# Designing a nanobody against a DUF2622 domain protein

The surface this binder covers is mostly helical, with aromatic and small nonpolar side chains bordered by charged residues and loops. It belongs to a DUF2622 domain-containing protein from Burkholderiaceae, and the sequence used may be just one domain. All structures and binding outcomes here are computed predictions, with no measured affinities behind them.

Target sequence: MESFLVRVELHGAADDDYEALHVQMAVFGFWRTITDTKGVTYELPPATYWGQSQYGTSRVVDFAHAACSIVGRRASIVASLTADTWFNGLKRV

Starting nanobody (VHH): QVQLVESGGGLVQPGGSLRLSCAASGFTFSDYFMNWYRQVPGQGLEWVTSIFPDGFTLYADSVKGRFTVSRDNPKSTVSLQMNSLKPEDTGVYYCMAAILSDGGNKHWGQGTQVTVSS

The predicted pose of the binder on its target:
Amino acid sequence: MESFLVRVELHGAADDDYEALHVQMAVFGFWRTITDTKGVTYELPPATYWGQSQYGTSRVVDFAHAACSIVGRRASIVASLTADTWFNGLKRV
Amino acid sequence: QVQLVESGGGLVQPGGSLRLSCAASGFTFSDYFMNWYRQVPGQGLEWVTSIFPDGFTLYADSVKGRFTVSRDNPKSTVSLQMNSLKPEDTGVYYCMAAILSDGGNKHWGQGTQVTVSS
């Protein structure tokens, strides 16, 4: 299992499209939150997701693309396999 | 013209099984990921499962281990084997096709009723 950071921009979307996207991304194992090494959980920036997968980045992009298709929007998608993730300024959940 | 036609719904006792089928026409089936949704009366649509063109599958937690989705690309069909059915599985089951290259193009079937009741 490896960790991935995924960013999605829905084209022409309203706020409720992003809410539907968050639900579908969570169903696929990609969450709007990230947990640090001390067990504290933070909210990620808009339309940014964190998750684990046994598959490569191309398949992770397929998952995000499928979520966007389910919502009914075209999207720009970036997924990165992460070796180390650092963050600042995130809202604690 | 695009058509998705579901079949195989019916009345079944708790613990029983049903096999749903969705026959597709009017598009290049092998380019689409196929989906099953269900609608419980008075609620919105609930995603149940997806199957990608290469056969990769995803399931909602509520159906994992009980439902199996499959596709036959030469026959342009997708099937849903539903085992160990529960009353909460009752609903109208819809087949939906979406293309990975264009997230805006979705096709829906008309649905088939599944009722799980003593």
């Amino acid at each position: 299992m490896e960790s991935f950071l995924v960013r999605v921009e829905l084209h022409g979307a309203a706020d409720d499209d992003y809410e539907a996207l968050h639900v579908q991304m969570a169903v696929f194992g990609f969450w709007r939150t990230i947990t640090d090494t001390k067990g504290v959980t933070y909210e990620l920036p808009p339309a940014t997701y964190w998750g684990q997968s046994q598959y490569g980045t191309s398949r992770v992009v397929d998952f995000a693309h499928a979520a966007c298709s389910i919502v009914g929007r075209r999207a720009s998608i970036v997924a990165s396999l992460t070796a180390d993730t650092w963050f600042n300024g995130l809202k604690r959940v | 013209q695009v058509q998705l036609v579901e079949s195989g719904g019916g009345l079944v006792q708790p613990g029983g099984s049903l096999r749903l089928s969705c026959a597709a026409s009017g598009f290049t089936f092998s380019d689409y990921f196929m989906n099953w949704y269900r609608q419980v009366p008075g609620q919105g649509l609930e995603w149940v499962t997806s199957i990608f063109p290469d056969g990769f599958t995803l399931y909602a937690d509520s159906v994992k281990g009980r439902f199996t989705v499959s596709r036959d690309n030469p026959k342009s069909t997708v099937s849903l084997q539903m085992n160990s059915l529960k009353p909460e599985d009752t609903g109208v089951y819809y087949c939906m096709a979406a293309i990975l290259s264009d997230g805006g193009n979705k096709h829906w079937g008309q649905g088939t009723q599944v009722t799980v009741s003593s």

Residues are numbered sequentially along each chain, without an antibody numbering scheme. Every mutation is in the binder, and each round is built on and compared with the best design so far.

At the start, binder Trp47 in the framework rests on target Val27 and Phe28. In CDR2, Phe52, Phe56 and Leu58 surround target Phe63, while Asp54 pairs with target Arg59. Phe33 of CDR1 and several CDR3 residues cover the target from His65 to Ile70.

Round 1. F52W, in CDR2, leaves predicted affinity about the same. Phe52 lies against target Asp62, Phe63 and Ala66, and tryptophan keeps Phe63 and Ala66 while giving up Asp62. The site seems to have room for a larger ring, but the starting design stays.

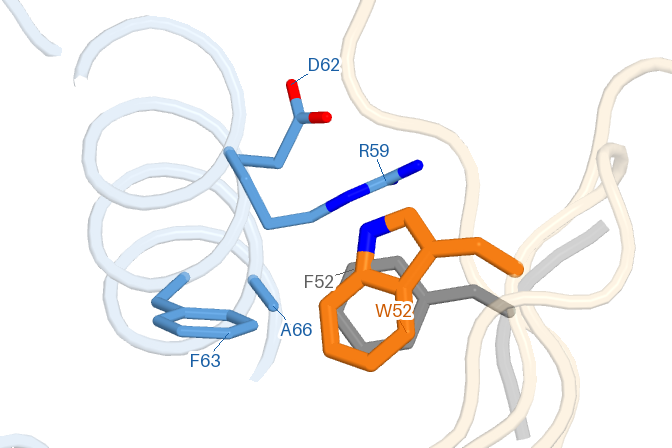
F52W near target Arg59, Asp62, Phe63 and Ala66, with the old side chain gray, the new one orange and target residues blue. Each close-up shows one of several predicted models, with close polar atoms joined by dashes; only those that persist from model to model count as bonds in the text.

Round 2. F52L with D102E in CDR3 also makes little difference to predicted binding. Leu52 reaches only target Asp62, and Glu102 grazes target Arg74, where the aspartate grazed both His65 and Arg74. A sizeable aliphatic side chain appears tolerable at 52 in this pairing. Neither mutation is kept.

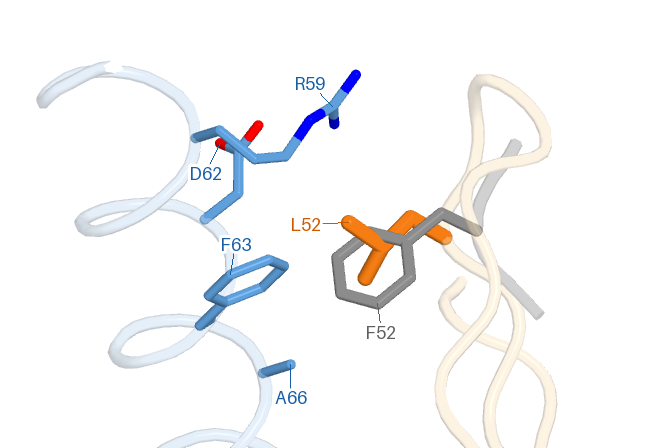
F52L with target Arg59, Asp62, Phe63 and Ala66.

Round 3. F33L, in CDR1, is predicted to improve binding. Phe33 covers target Ala66, Ser69 and Ile70, and leucine retains the nonpolar Ala66 and Ile70. Binder Ala98 now meets Ser69, and binder Lys106 meets target Gly72, suggesting that a smaller residue lets CDR3 settle closer. F33L is carried forward.

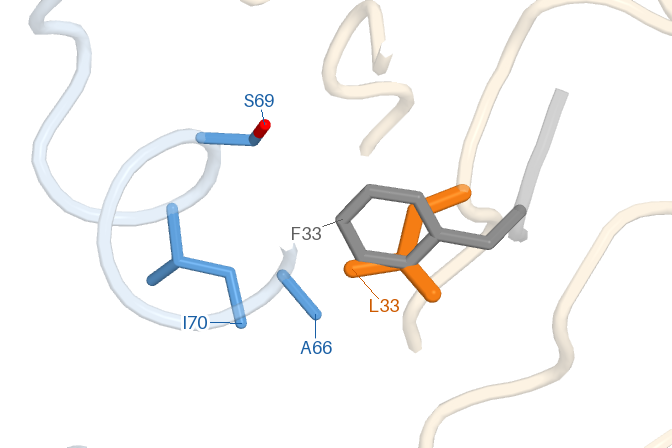
F33L with target Ala66, Ser69 and Ile70.

Round 4. With F56Y in CDR2 and G104Y in CDR3, the design ranks worse. Tyr56 keeps phenylalanine's partners, target Tyr55, Arg59 and Phe63. Tyr104 spreads over target Gly72, Arg73 and Arg74, a loop that glycine only skims. However, binder Leu100 shifts from target His65 to Ala66, and Lys106 loses Gly72. The new bulk may displace CDR3, though the hydroxyl at 56 could also cost something. Both mutations are dropped.

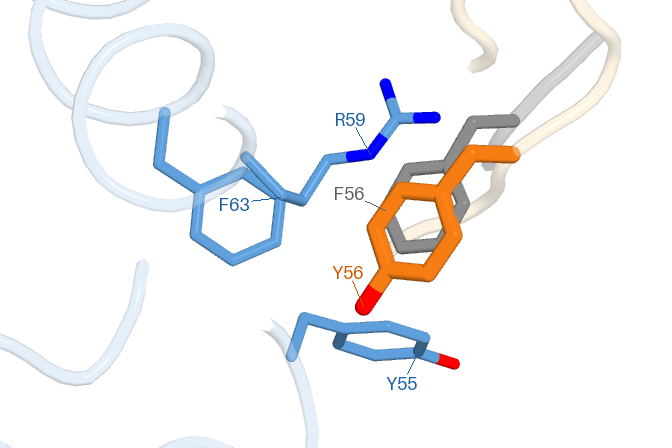
F56Y with target Tyr55, Arg59 and Phe63.

Round 5. S101G and G103L, both in CDR3, are predicted to weaken binding greatly. Ser101 only brushes target His65, whereas Gly101 makes backbone hydrogen bonds to His65 and Ser69. Leu103 lies against target Gly72 and Arg73, replacing glycine's faint contact with Arg74. In exchange, binder Ile99 and Leu100 lose their backbone hydrogen bonds to Ser69 and His65, and Ala98 leaves Ser69. Moving the flexible glycine probably reshapes the loop unfavorably, and the pair is discarded.

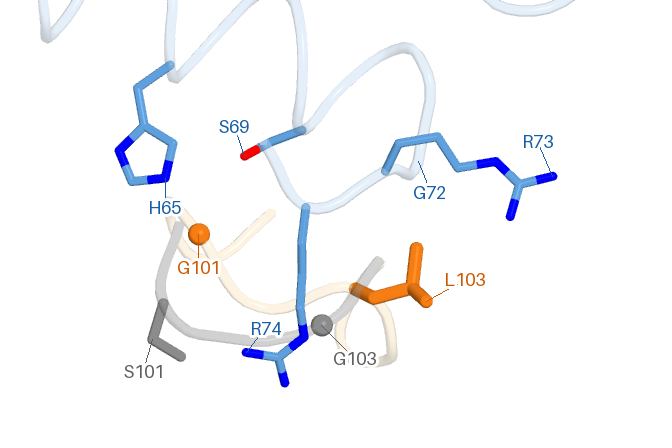
G103L and S101G with target His65, Ser69, Gly72, Arg73 and Arg74.

Round 6. F52V sharply decreases predicted affinity. Phenylalanine spans target Asp62, Phe63 and Ala66, but with valine the model finds no reliable placement for the binder. Since tryptophan and leucine are tolerated in the earlier rounds, valine may be too short or branch too near the backbone. Phe52 stays.

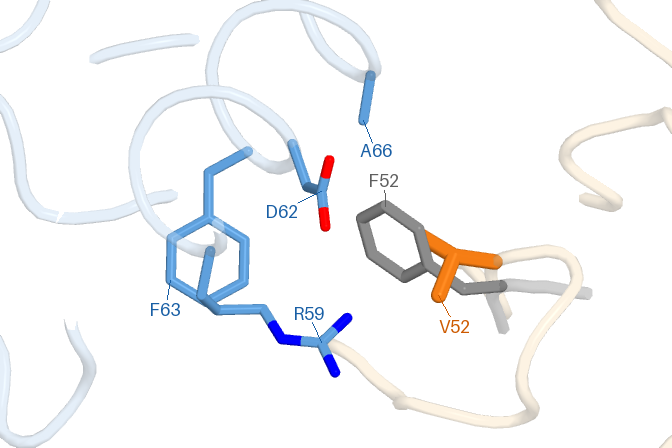
F52V with target Arg59, Asp62, Phe63 and Ala66.

Round 7. The CDR3 pair D102P and G103R is predicted to impair binding. Asp102 forms a salt bridge with target Arg74 in the best design so far, and proline keeps the contact without the charge pairing. Arg103, like glycine, hardly reaches Arg74, and binder Leu100 loses its backbone hydrogen bond to target His65. A stiffer, more positive loop plausibly suits this arginine-bearing edge poorly. Neither mutation is retained.

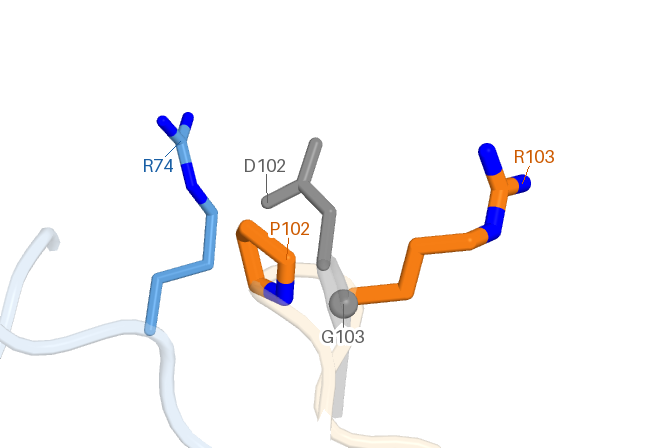
D102P and G103R beside target Arg74.

Round 8. F52S makes the design far less likely to bind, by the model. No dependable complex emerges once the ring against target Asp62, Phe63 and Ala66 is gone, so serine is rejected. Together with valine, this suggests that position 52 needs substantial hydrophobic bulk.

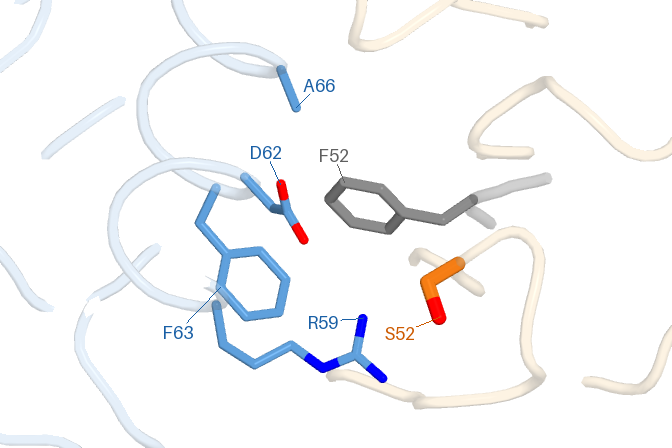
F52S with target Arg59, Asp62, Phe63 and Ala66.

Round 9. Combining L33V with S50D in CDR2 ranks far worse. Leu33 sits on target Ala66 and Ile70, with Ser50 at the fringe of target Phe28 and Ile70, and the variant cannot be placed with confidence. Valine may fall short of its partners, or aspartate may bury a charge among nonpolar groups. The pair is dropped without separating these explanations.

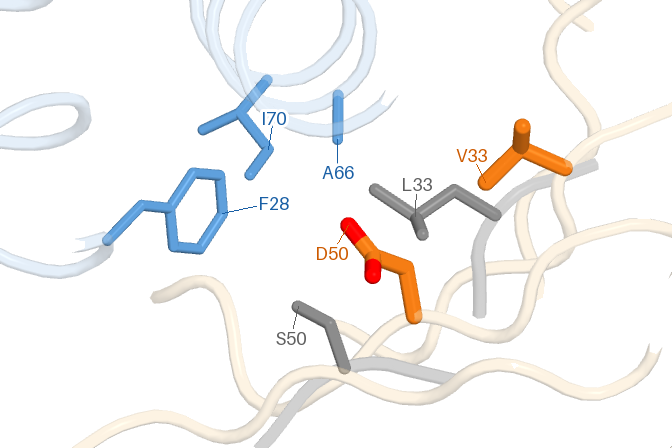
L33V and S50D with target Phe28, Ala66 and Ile70.

Round 10. Predicted affinity increases with A98V and N105T in CDR3. Ala98 touches target Ser69, and valine extends to Ile70 as well. Position 105 has no consistent target contact with either residue. Binder Leu100 moves its side chain from target His65 to Ala66, Ile99 loses its hydrogen bond to Ser69, and Lys106 leaves Gly72. Better nonpolar coverage of Ile70 is a plausible gain, but Thr105 could contribute through loop shape. Both are carried forward.

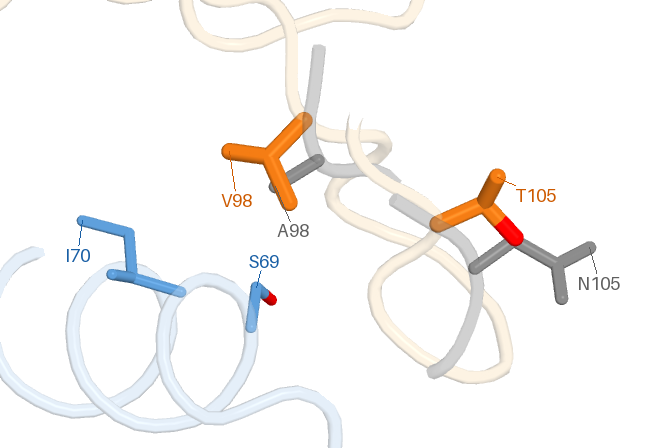
A98V and N105T with target Ser69 and Ile70.

Round 11. L33I together with G103A is predicted to impair binding severely. Leu33 now contacts target Ile70, and isoleucine switches to Ala66. Ala103 presses on target Ser69, Arg73 and Arg74, where glycine makes only light contact with the loop. Binder Ile99 even regains its hydrogen bond to Ser69, and Leu100 its contact with His65. These contacts do not explain the drop, which might reflect strain from branching at 33 or from losing glycine. Both are discarded.

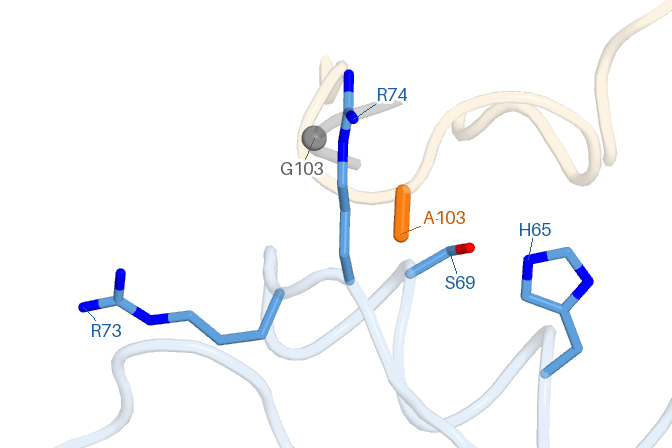
G103A with target His65, Ser69, Arg73 and Arg74.

Round 12. D54S, in CDR2, is predicted to weaken binding. Aspartate's salt bridge with target Arg59 gives way to a marginal contact from neutral serine. As the only mutation here, it points to a useful charge pair, and Asp54 stays.

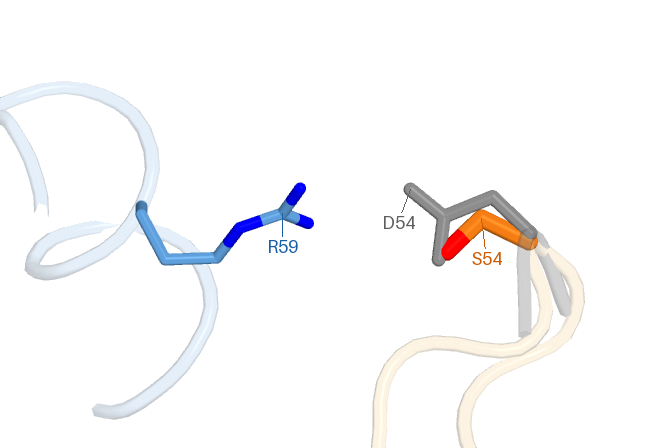
D54S beside target Arg59.

Round 13. F52W with I99N in CDR3 is predicted to strengthen binding greatly. Trp52 keeps target Phe63 and Ala66 and trades Asp62 for Phe28, so its ring joins both target phenylalanines. Asn99, like isoleucine, only skims target Ser69. Binder Ser101 gains a backbone hydrogen bond to target Arg74, while Asp102 loses its salt bridge there and Leu33 loses Ile70. F52W alone is neutral in round 1, so the gain may come from Asn99, from the intervening mutations making tryptophan useful, or from both. The pair is carried forward.

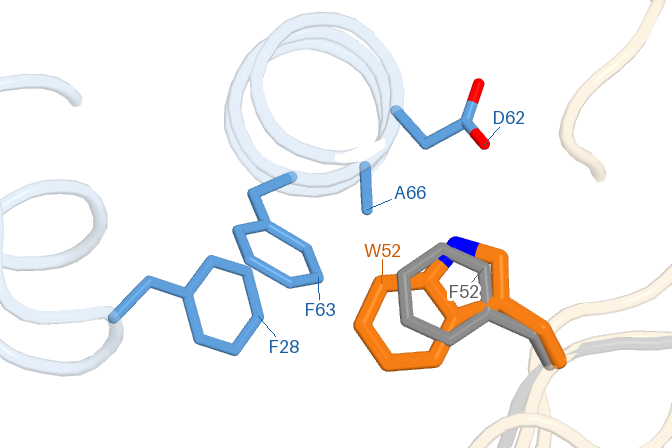
F52W with target Phe28, Asp62, Phe63 and Ala66.

Round 14. After F56L and L58Y in CDR2, the design ranks much worse. Phe56 normally covers target Tyr55, Arg59 and Phe63, and Leu58 fits against target Phe28 and Phe63. The variant has no trustworthy bound arrangement. Exchanging aromatic and aliphatic shapes may leave a gap at 56 or crowd 58, and the pair is rejected.

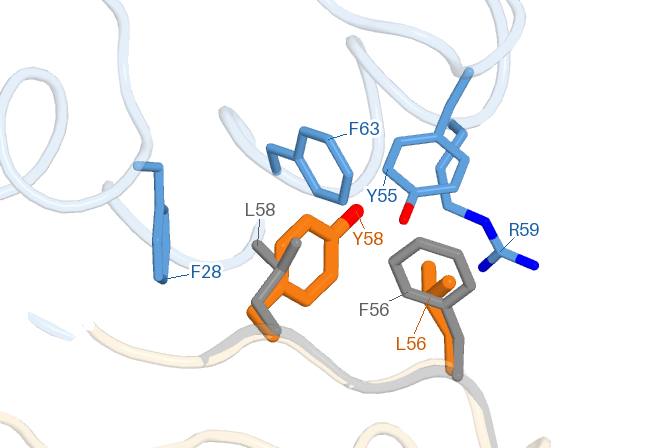
F56L and L58Y laid onto the earlier design's pose, with target Phe28, Tyr55, Arg59 and Phe63.

Round 15. G104Q and K106D in CDR3 bring a large decrease in predicted affinity. Gly104 lies lightly beside target Ser69 and Gly72, and Lys106 hydrogen-bonds to the backbone of target Ile70. With both replaced, the model cannot settle on a complex. Aspartate cannot donate lysine's hydrogen bond, and glutamine may constrain the loop, so either could be responsible. Neither is kept.

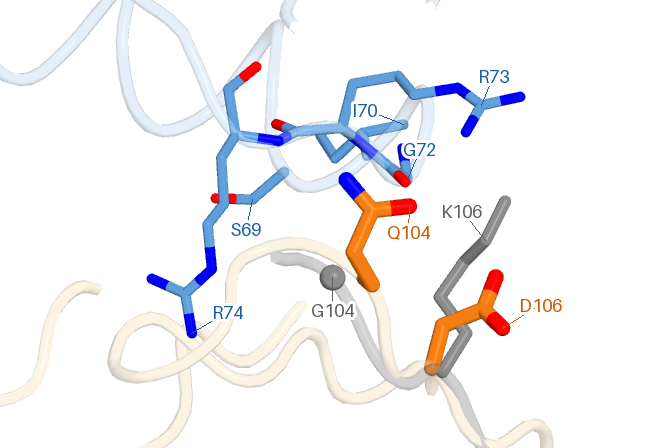
G104Q and K106D laid onto the earlier design's pose, with target Ser69, Ile70, Gly72, Arg73 and Arg74.

Round 16. D54S with L58R leaves the binder much less likely to bind, by the model. The binder shifts position, and neither new residue holds a stable contact. The salt bridge to target Arg59, leucine's contacts with target Phe28 and Phe63, and the hydrogen bond from binder Ser101 to target Arg74 all disappear. D54S alone costs less in round 12, on an earlier design, suggesting that a charge in the aromatic patch adds to the damage. Both are dropped.

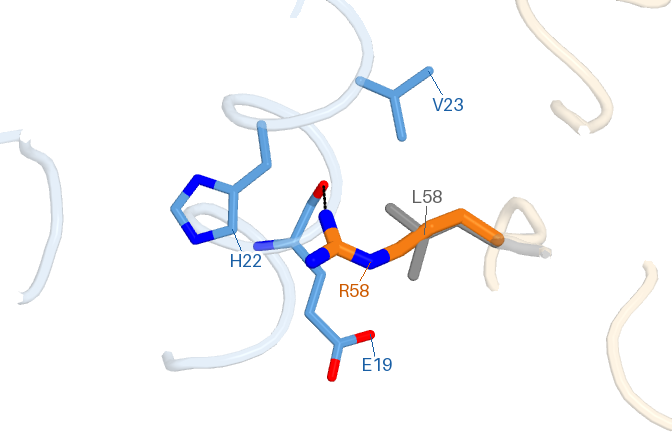
L58R, with the old binder laid onto the new pose, near target Glu19, His22 and Val23.

Round 17. S101N, in CDR3, ranks about the same. Serine's backbone hydrogen bond to target Arg74 becomes a glancing contact with asparagine, suggesting that this bond is dispensable. Ser101 stays.

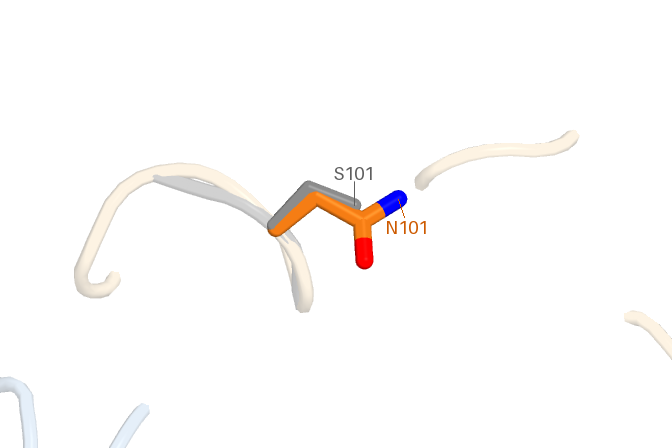
S101N, with no target residue close enough to be drawn.

The best design overall comes from round 13 and carries F33L, F52W, A98V, I99N and N105T. It ranks far better than the start, and its predicted interface is confident.

Final sequence: QVQLVESGGGLVQPGGSLRLSCAASGFTFSDYLMNWYRQVPGQGLEWVTSIWPDGFTLYADSVKGRFTVSRDNPKSTVSLQMNSLKPEDTGVYYCMAVNLSDGGTKHWGQGTQVTVSS

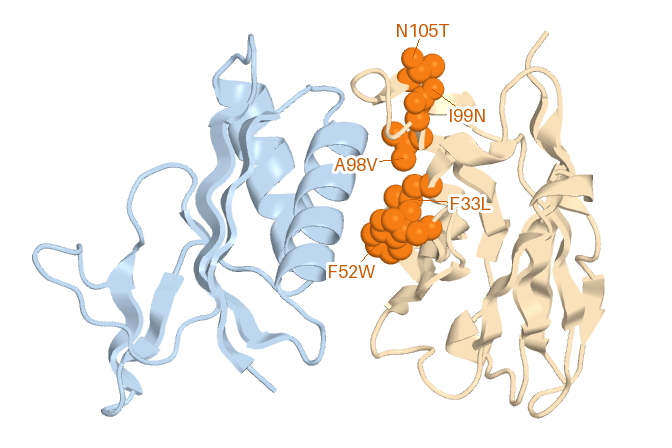
The whole final complex, with the target pale blue, the binder pale orange and side chains that differ from the start as orange spheres.

For this target, the predictions favor a hydrophobic core over its Val27, Phe28, Phe63 and Ala66. The binder supplies Trp47, a large nonpolar residue at 52 (tryptophan in the best design), Phe56 and Leu58, with acidic Asp54 alongside to pair with target Arg59. Leucine is preferred to phenylalanine at binder position 33. In CDR3, Val98 covers target Ser69 and Ile70, while Leu100 rests on Ala66 and hydrogen-bonds through its backbone to His65. Binder Lys106 bonds to the backbone of target Ile70, and the backbones of Ser101 and Gly103 engage target Arg74 and Arg73. Asn99 and Thr105 accompany predicted gains without a clear role of their own.

The predictions argue most directly against valine or serine at binder position 52 and against losing the acid at 54. Evidence from paired mutations also discourages charges at 50 or 58, valine or isoleucine at 33, swapping the shapes at 56 and 58, reversing the charge at 106, and replacing the glycines at 103 and 104, even where a side chain would add contacts.